Side-chain swaps in a minibinder against archease

The starting design is a helical minibinder of 63 residues, modelled against the protein archease from Syntrophobacteraceae.

Binder: MEEFKFYKYLKEEGFSEEEVKEMFYKLYEEGDKHKALQVYYYMRDRGILTKEERKIYKELLKR

Target: METPLYEWIDHTADVGFRVTGKTLDELFQRAGAAFTDLMVDLSDVNPVEERSLRLEGDSLDELLVAWLSELLYLFETEGLLFSKFRVTVGPGVSLKATLRGERLDPERHRWKLAVKAVTYHQAEVAPINGGWRAQVILDI

Predicted starting complex, target first:
């Protein structure tokens, strides 16, 4: 039996994450926090500015992508990073959120990763024993 | 760090609804995902999206 011995010299780097939560509310809150932490250190983001939003999707998977894509949109258009999330996932695959954070400050926020898009590739929200699991792949 | 510079350009110039939609389809056909997404968000903010652009947006995110 032979194992190929080679390394990719150049490949598309896909980054993703998985989170869990006891409820869908907690799951989406943790997904938002994980998204911020991928881009900067979450602990460096002061929760001083507030935004509210509402989203709908055809499925929980689509709602997850919409949720993180909206966070990316707010970052790209307003320079806002969020560290506190209050999320309610409601009937009809809907989401309401209050977000708290601040504008990017290059002197305080160390850049870790630039995200170009949140993708549908392998995006999933699934029940697990005792709660929920979410995963998502990001285009970097 | 990349910002949405094209989005800000669109907002400053004040293109017509028709010009913006034409840009979106052209950028999509050319494979310029990042600019196409910025035009999409600009159209959303102006309230001019149709069902077809939302479908194309989803296709952009599948790549």
């Amino acid at each position: 039996m032979e194992t190929p011995l080679y390394e990719w010299i150049d490949h598309t780097a896909d980054v993703g994450f998985r989170v869990t939560g006891k409820t869908l509310d907690e799951l989406f809150q943790r997904a938002g926090a994980a998204f911020t932490d991928l881009m900067v250190d979450l602990s460096d983001v002061n929760p001083v500015e507030e935004r509210s939003l509402r989203l709908e999707g055809d499925s929980l998977d689509e709602l997850l992508v919409a949720w993180l894509s909206e966070l990316l949109y707010l970052f790209e258009t307003e320079g806002l990073l969020f560290s506190k999330f209050r999320v309610t996932v409601g009937p009809g695959v809907s989401l309401k959120a209050t977000l708290r954070g601040e504008r990017l400050d290059p002197e305080r926020h160390r850049w870790k990763l630039a995200v170009k898009a949140v993708t549908y590739h392998q995006a999933e929200v699934a029940p697990i024993n005792g709660g929920w699991r979410a995963q998502v792949i990001l285009d970097i | 760090m990349e910002e949405f510079k094209f989005y800000k350009y669109l907002k400053e110039e004040g293109f017509s609804e028709e010009e913006v939609k034409e840009m979106f389809y052209k950028l999509y056909e050319e494979g310029d995902k990042h600019k196409a997404l910025q035009v999409y968000y600009y159209m959303r903010d102006r309230g001019i999206l149709t069902k077809e652009e939302r479908k194309i947006y989803k296709e952009l995110l599948k790549r």

The binder's helix 3 lies against a target helix, with Tyr41 and Asp45 on target Tyr73 and Arg44 paired with target Glu70. Binder Lys33 pairs with target Asp139. From helix 4, Lys58 reaches target Asp58 and Glu62, and joins Leu61 and Lys62 around target Tyr120. Near the binder's N-terminus, Met1, Phe4 and Tyr7 rest on target Trp111, Glu76 and Thr77, respectively.

Every structure here, and every gain or loss, is a computational estimate rather than a measurement. Each round makes a swap in the template, the best design so far, and is judged against it.

Round 1. Binder Tyr57, in helix 4, only grazes target Ser69. Is p.Tyr57Glu expected to increase affinity for the target?

Result: No; a decrease is expected. The variant finds no reliable binding position. So faint a contact hardly explains this, but a new negative charge may be unwelcome near the target's acidic helix.

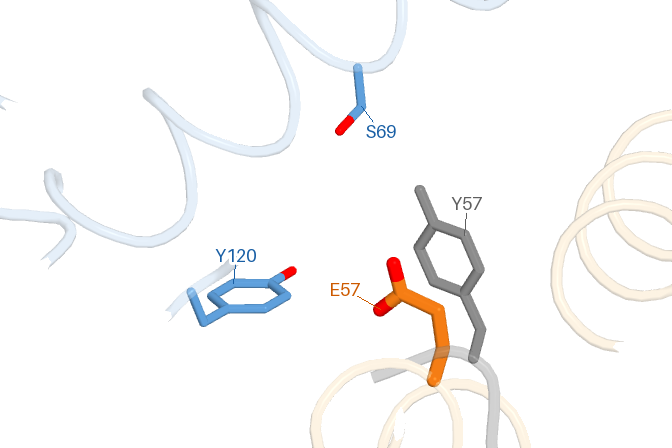
The p.Tyr57Glu swap with target Ser69 and Tyr120; in close-ups the old side chain is gray, the new one orange and target residues blue. The close-ups each come from a single predicted structure, whose polar contacts are dashed; the description keeps to bonds found in a majority of the models.

Round 2. The same Tyr57, at the edge of target Ser69, becomes a shorter acid. Is p.Tyr57Asp predicted to be affinity-enhancing, affinity-reducing or neutral?

Result: Affinity-reducing, by prediction. Again no convincing complex forms. Both acids add charge and remove a large ring, which may support the binder's own fold.

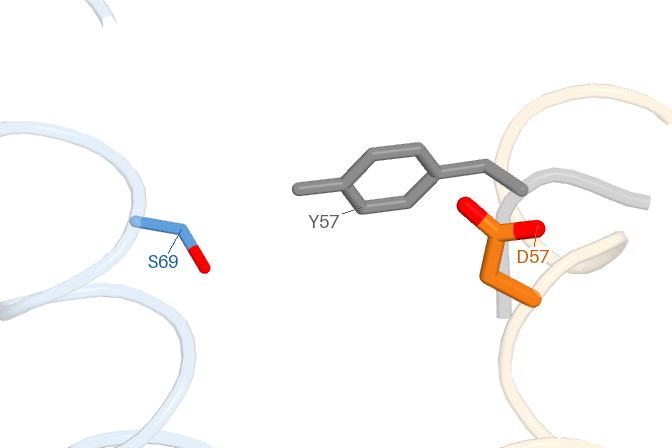
The p.Tyr57Asp variant laid onto the template's pose, with target Ser69.

Round 3. Binder Tyr41, in helix 3, packs against target Tyr73. Does p.Tyr41Phe help or hurt predicted binding?

Result: It hurts in the model, leaving the binder's placement uncertain. Only a hydroxyl is removed, so that group may matter, although no hydrogen bond from it to the target is seen.

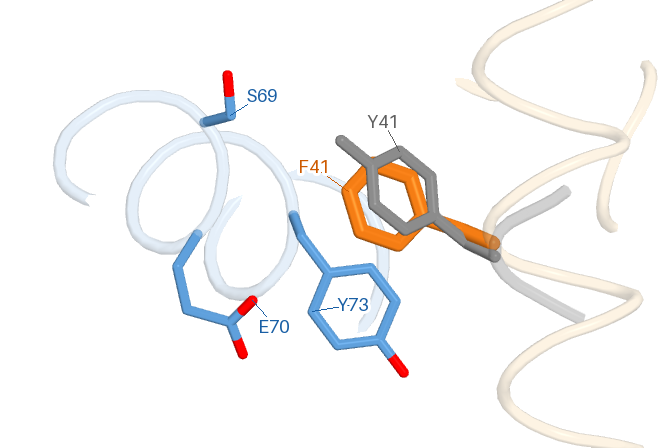
The p.Tyr41Phe swap with target Ser69, Glu70 and Tyr73.

Round 4. Binder Gln38, in helix 3, has no lasting contact with the target. Is p.Gln38Arg expected to increase affinity?

Result: Yes, an increase is expected. Arg38 forms a salt bridge with target Glu76 and a hydrogen bond to the backbone of target Lys116. Binder Glu3 also settles against Lys116, and binder His34 against target Asp139. Arginine's length and charged tip probably let it reach partners that glutamine cannot hold. This variant becomes the template.

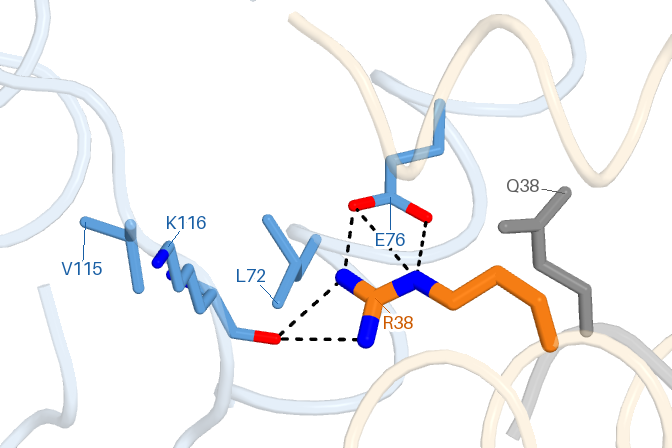
The p.Gln38Arg swap with target Leu72, Glu76, Val115 and Lys116.

Round 5. Binder Glu3, in helix 1, now lies against target Lys116. How does the prediction classify p.Glu3Lys: affinity-enhancing, affinity-reducing or neutral?

Result: Affinity-reducing, as computed. Lys3 still touches Lys116, and adds a salt bridge to target Glu76 and a hydrogen bond to the backbone of target Val115. These gains do not account for the decline. Possibly a positive charge sits poorly beside Lys116, or competes with binder Arg38 for Glu76.

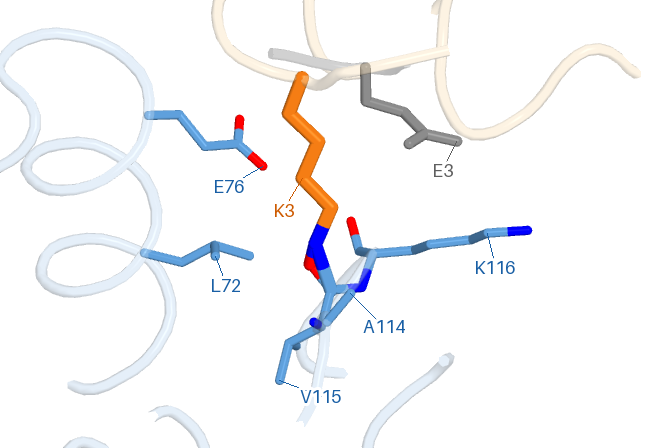
The p.Glu3Lys swap with target Glu76, Val115 and Lys116.

Round 6. Binder Asp45, in helix 3, packs against target Tyr73 and hydrogen-bonds to it. Does p.Asp45Arg help or hurt modelled binding?

Result: It hurts the prediction badly, and no dependable pose remains. Aspartate can accept a hydrogen bond from a tyrosine hydroxyl, whereas arginine is a donor and much longer, so it probably cannot fill the same role.

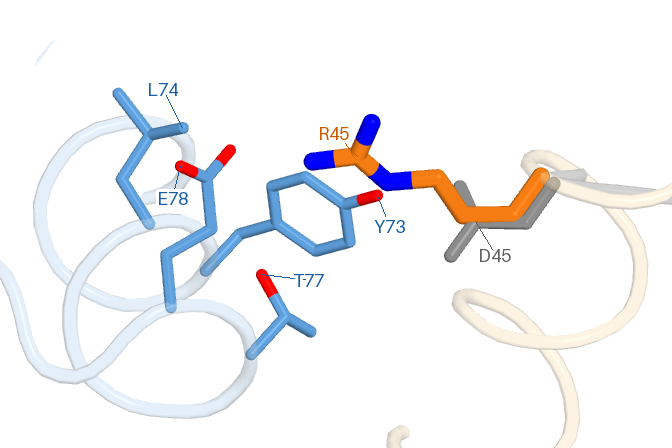
The p.Asp45Arg variant laid onto the template's pose, with target Tyr73, Thr77 and Glu78.

Round 7. Binder Leu37, in helix 3, brushes target Ala117. Is p.Leu37Ser expected to increase affinity?

Result: No; a large decrease is expected. The model cannot place the binder with confidence. Small, polar serine may leave a gap where hydrophobic bulk is needed, despite how little of the target leucine touches.

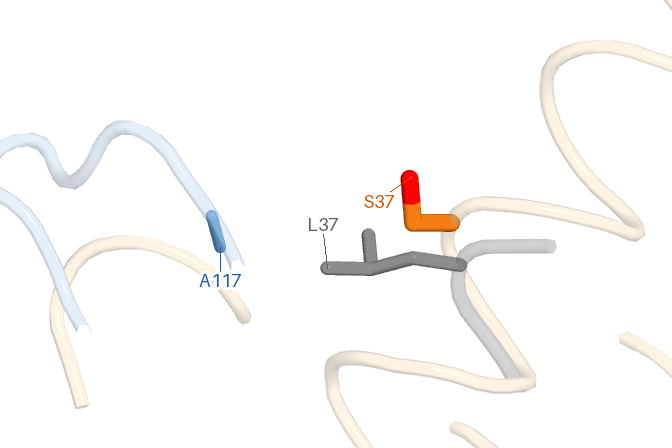
The p.Leu37Ser swap with target Ala117.

Round 8. Binder Phe4, in helix 1, rests on target Glu76. Is p.Phe4Arg predicted to be affinity-enhancing, affinity-reducing or neutral?

Result: Affinity-enhancing, by prediction. Arg4 packs against target Phe75 and Glu76 and hydrogen-bonds to the Glu76 backbone. The target helix ends near here, and its exposed carbonyls probably suit a positive hydrogen-bond donor better than a nonpolar ring. Arg4 joins Arg38 in the template.

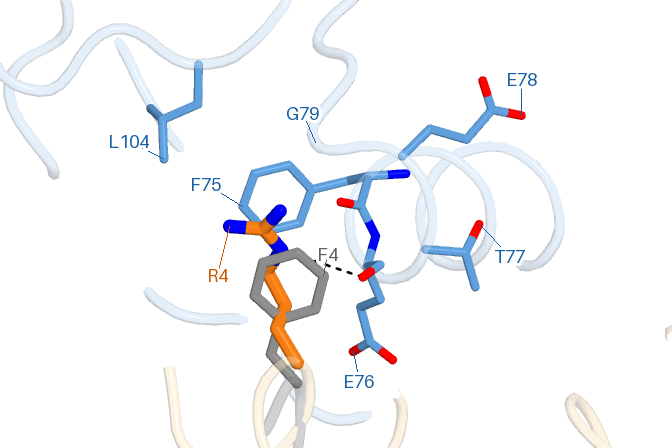
The p.Phe4Arg swap with target Phe75, Glu76, Thr77 and Gly79.

Round 9. Binder Lys33, in helix 3, makes a salt bridge with target Asp139. Does p.Lys33Tyr help or hurt predicted binding?

Result: It hurts in the model. Tyr33 keeps no stable hold on the target. Binder Tyr7 gains contact with target Tyr73, but Arg4 lets go of target Phe75 and Glu76. The charge pair may help position the whole binder.

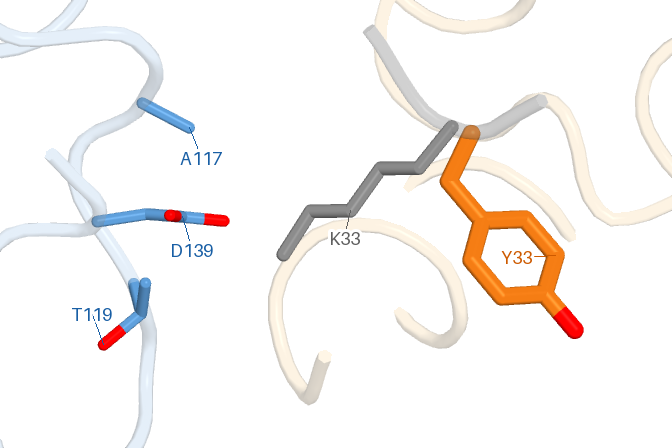
The p.Lys33Tyr swap with target Ala117, Thr119 and Asp139.

Round 10. Binder Leu37 still makes only glancing contact with target Ala117. Is p.Leu37Gln expected to increase affinity?

Result: No; a steep decrease is expected. Gln37 skims target Ser69, Lys116 and Ala117. Binder Tyr7 reaches target Tyr73, but Glu3 leaves Lys116 for the like-charged target Glu76, and Leu61 loses its backbone hydrogen bond to target Tyr120. Glutamine is close to leucine in size, so polarity is the likelier fault it shares with serine.

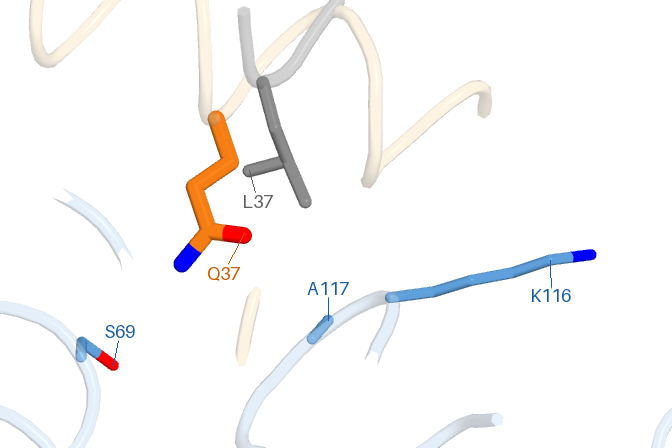
The p.Leu37Gln swap with target Ser69, Lys116 and Ala117.

Round 11. Binder His34, in helix 3, sits against target Lys116 and Asp139. How does the prediction classify p.His34Asp: affinity-enhancing, affinity-reducing or neutral?

Result: Strongly affinity-reducing, as computed, with no well-defined complex. An aspartate might have paired with Lys116, but repulsion from Asp139 and loss of the ring's packing plausibly outweigh that.

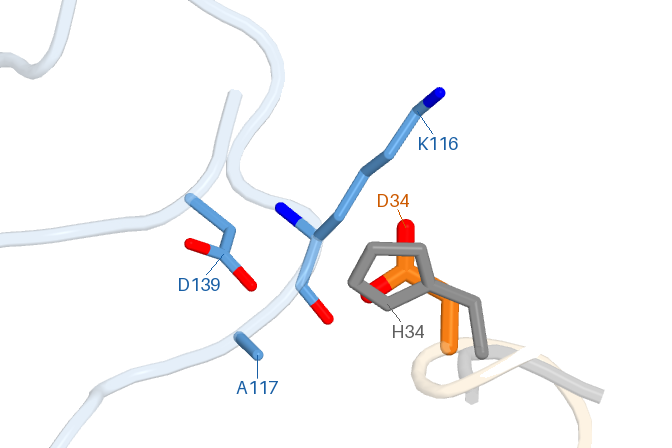
The p.His34Asp variant laid onto the template's pose, with target Lys116, Ala117 and Asp139.

Round 12. Binder Tyr41 has its ring against target Tyr73. Does p.Tyr41Leu help or hurt modelled binding?

Result: It hurts the prediction, even though Leu41 still packs against Tyr73 and binder His34 gains a hydrogen bond to target Asp139. With phenylalanine also falling short, hydrophobic contact alone seems insufficient; tyrosine's full length or polar tip may count.

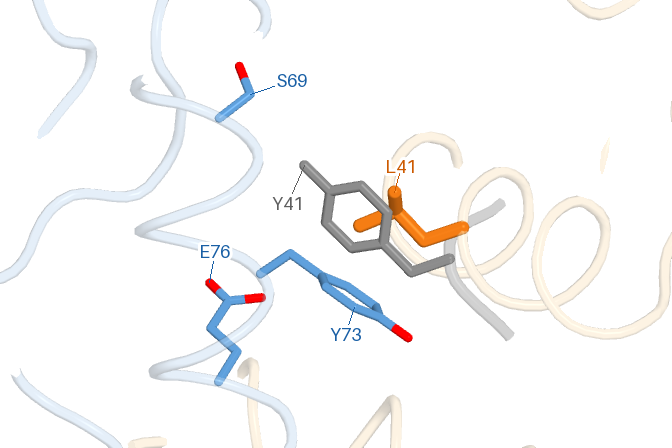
The p.Tyr41Leu swap with target Ser69, Tyr73 and Glu76.

Round 13. Binder Arg44, in helix 3, forms a salt bridge with target Glu70. Is p.Arg44Gln expected to increase affinity?

Result: No; a large decrease is expected, and the binding position becomes doubtful. Glutamine is polar but shorter and uncharged, which suggests that arginine's charge or reach is needed here.

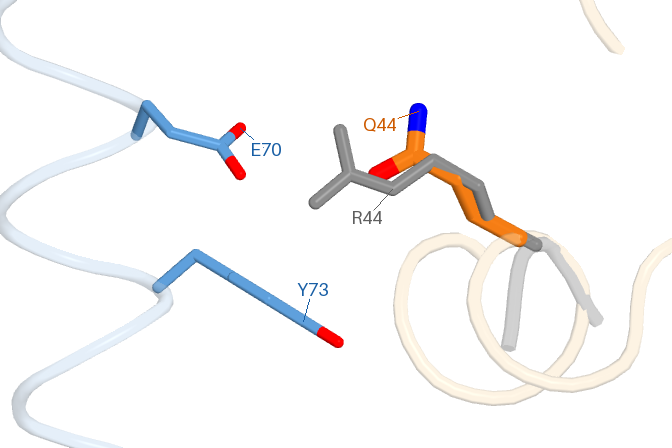
The p.Arg44Gln variant laid onto the template's pose, with target Glu70 and Tyr73.

Round 14. Binder Lys58, in helix 4, pairs with target Glu62 in the current template. Is p.Lys58Gly predicted to be affinity-enhancing, affinity-reducing or neutral?

Result: Sharply affinity-reducing, by prediction. No trustworthy pose emerges. Glycine removes the salt bridge and also tends to loosen helices, and either effect could be responsible.

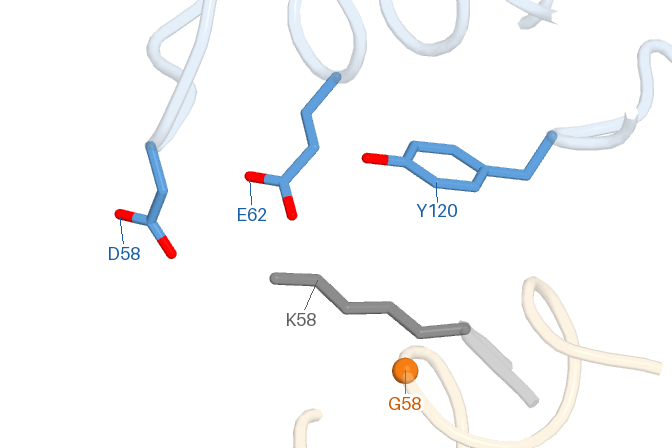
The p.Lys58Gly swap with target Asp58, Glu62 and Tyr120.

Round 15. Binder Arg44, the partner of target Glu70, has its charge reversed. Does p.Arg44Glu help or hurt predicted binding?

Result: It hurts greatly in the model, which cannot settle on a complex. Glutamate would face another acid, but since neutral glutamine also fares very poorly, losing the arginine is probably damaging enough.

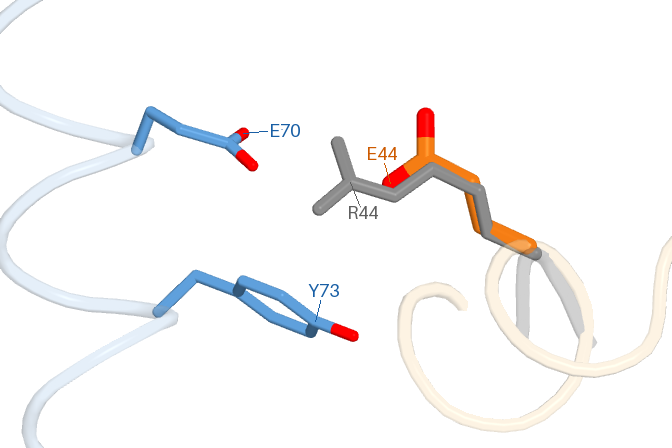
The p.Arg44Glu variant laid onto the template's pose, with target Glu70 and Tyr73.

Round 16. Binder Leu37, lightly touching target Ala117, is exchanged for its isomer. Is p.Leu37Ile expected to increase affinity?

Result: Yes, a large increase is expected. Ile37 itself still only brushes Ala117, but binder Tyr41, one helical turn away, now also packs against target Glu76 and Thr77. Unlike serine and glutamine, isoleucine stays hydrophobic, and its branching near the backbone may seat helix 3 more snugly. The template now carries Ile37 along with Arg4 and Arg38.

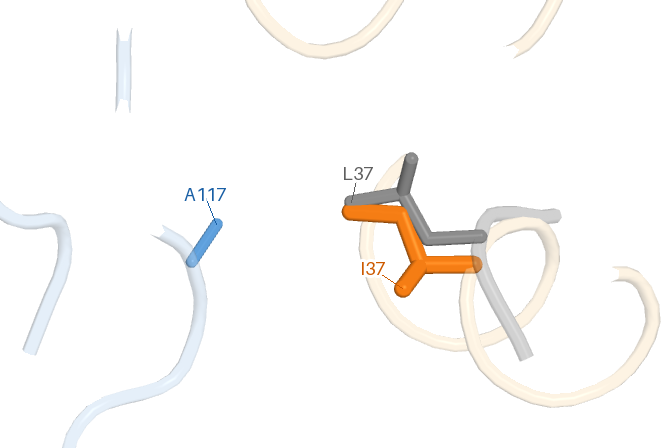
The p.Leu37Ile swap with target Ala117.

Round 17. In this updated template, binder Tyr57 still just grazes target Ser69. How does the prediction classify p.Tyr57Glu here: affinity-enhancing, affinity-reducing or neutral?

Result: Strongly affinity-reducing, as computed. Once more the binder has no reliable placement. The gains elsewhere do not rescue an acid here, consistent with either unwanted charge or a structural role for the ring.

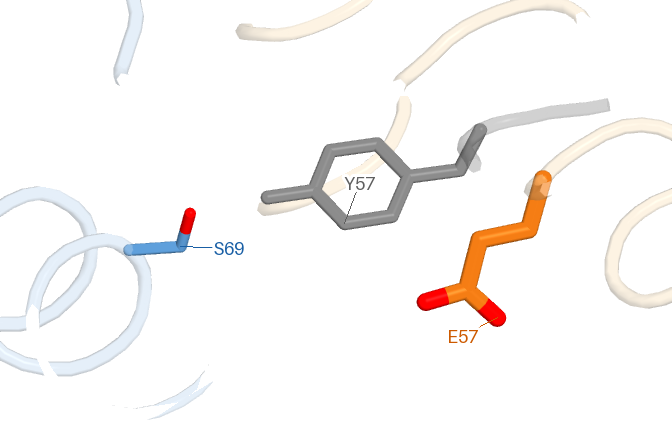
The p.Tyr57Glu variant laid onto the template's pose, with target Ser69.

Round 18. Binder Leu61, in helix 4, packs against target Tyr120, and their backbones share a hydrogen bond. Does p.Leu61Lys help or hurt modelled binding?

Result: It hurts the prediction severely. Lys61 keeps those contacts and adds hydrogen bonds to target Ser69 and the backbone of target Val118, while binder Lys58 regains target Asp58 and Tyr120. However, binder Tyr41 slips off target Glu76 and Thr77, and Arg4 loses a hydrogen bond to the backbone of target Phe75. Partly burying a charge may cost more than the new bonds repay, and may tilt the binder.

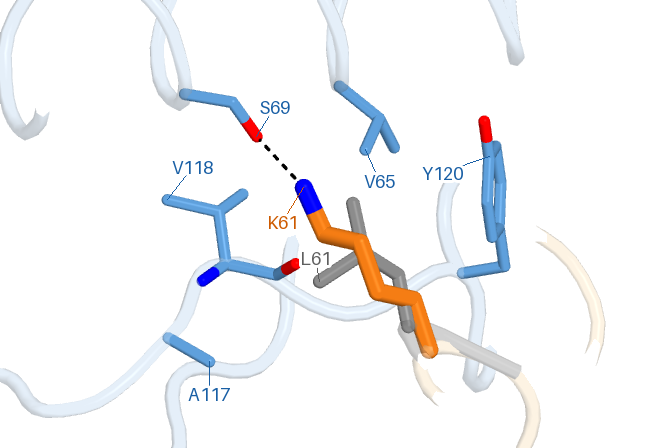
The p.Leu61Lys swap with target Val65, Ser69, Val118 and Tyr120.

The best design overall is the template from round 16, p.Phe4Arg + p.Leu37Ile + p.Gln38Arg. It is predicted to bind far better than the starting design, and its interface is modelled with confidence.

Final binder: MEERKFYKYLKEEGFSEEEVKEMFYKLYEEGDKHKAIRVYYYMRDRGILTKEERKIYKELLKR

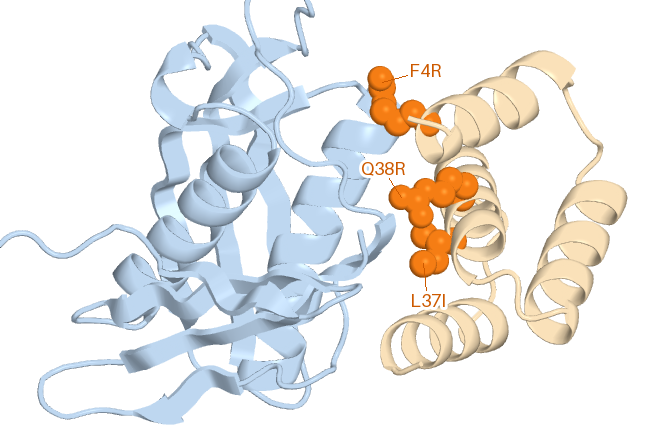
The whole final complex, with the target pale blue, the binder pale orange and the side chains that differ from the start as orange spheres.

Against this target, the predictions favor long, positive side chains facing its acidic groups: binder Arg38 at target Glu76, Arg44 at Glu70, Lys33 at Asp139 and Lys58 at Glu62, with Arg4 donating hydrogen bonds to the backbone of target Phe75 and Glu76. Around target Tyr73, they favor tyrosine at binder position 41 and the short hydrogen-bond acceptor Asp45. Binder position 37 does best with hydrophobic isoleucine, and position 61 does better with leucine than lysine against target Tyr120. Binder Glu3 and His34, beside target Lys116, and Tyr57 are also worth keeping.

The predictions disfavor polar side chains at binder position 37, acids at 34, 44 and 57, and removal of the established salt bridges. They also disfavor adding positive charge indiscriminately: at binder positions 3, 45 and 61 it lowers predicted affinity, even where it creates new contacts.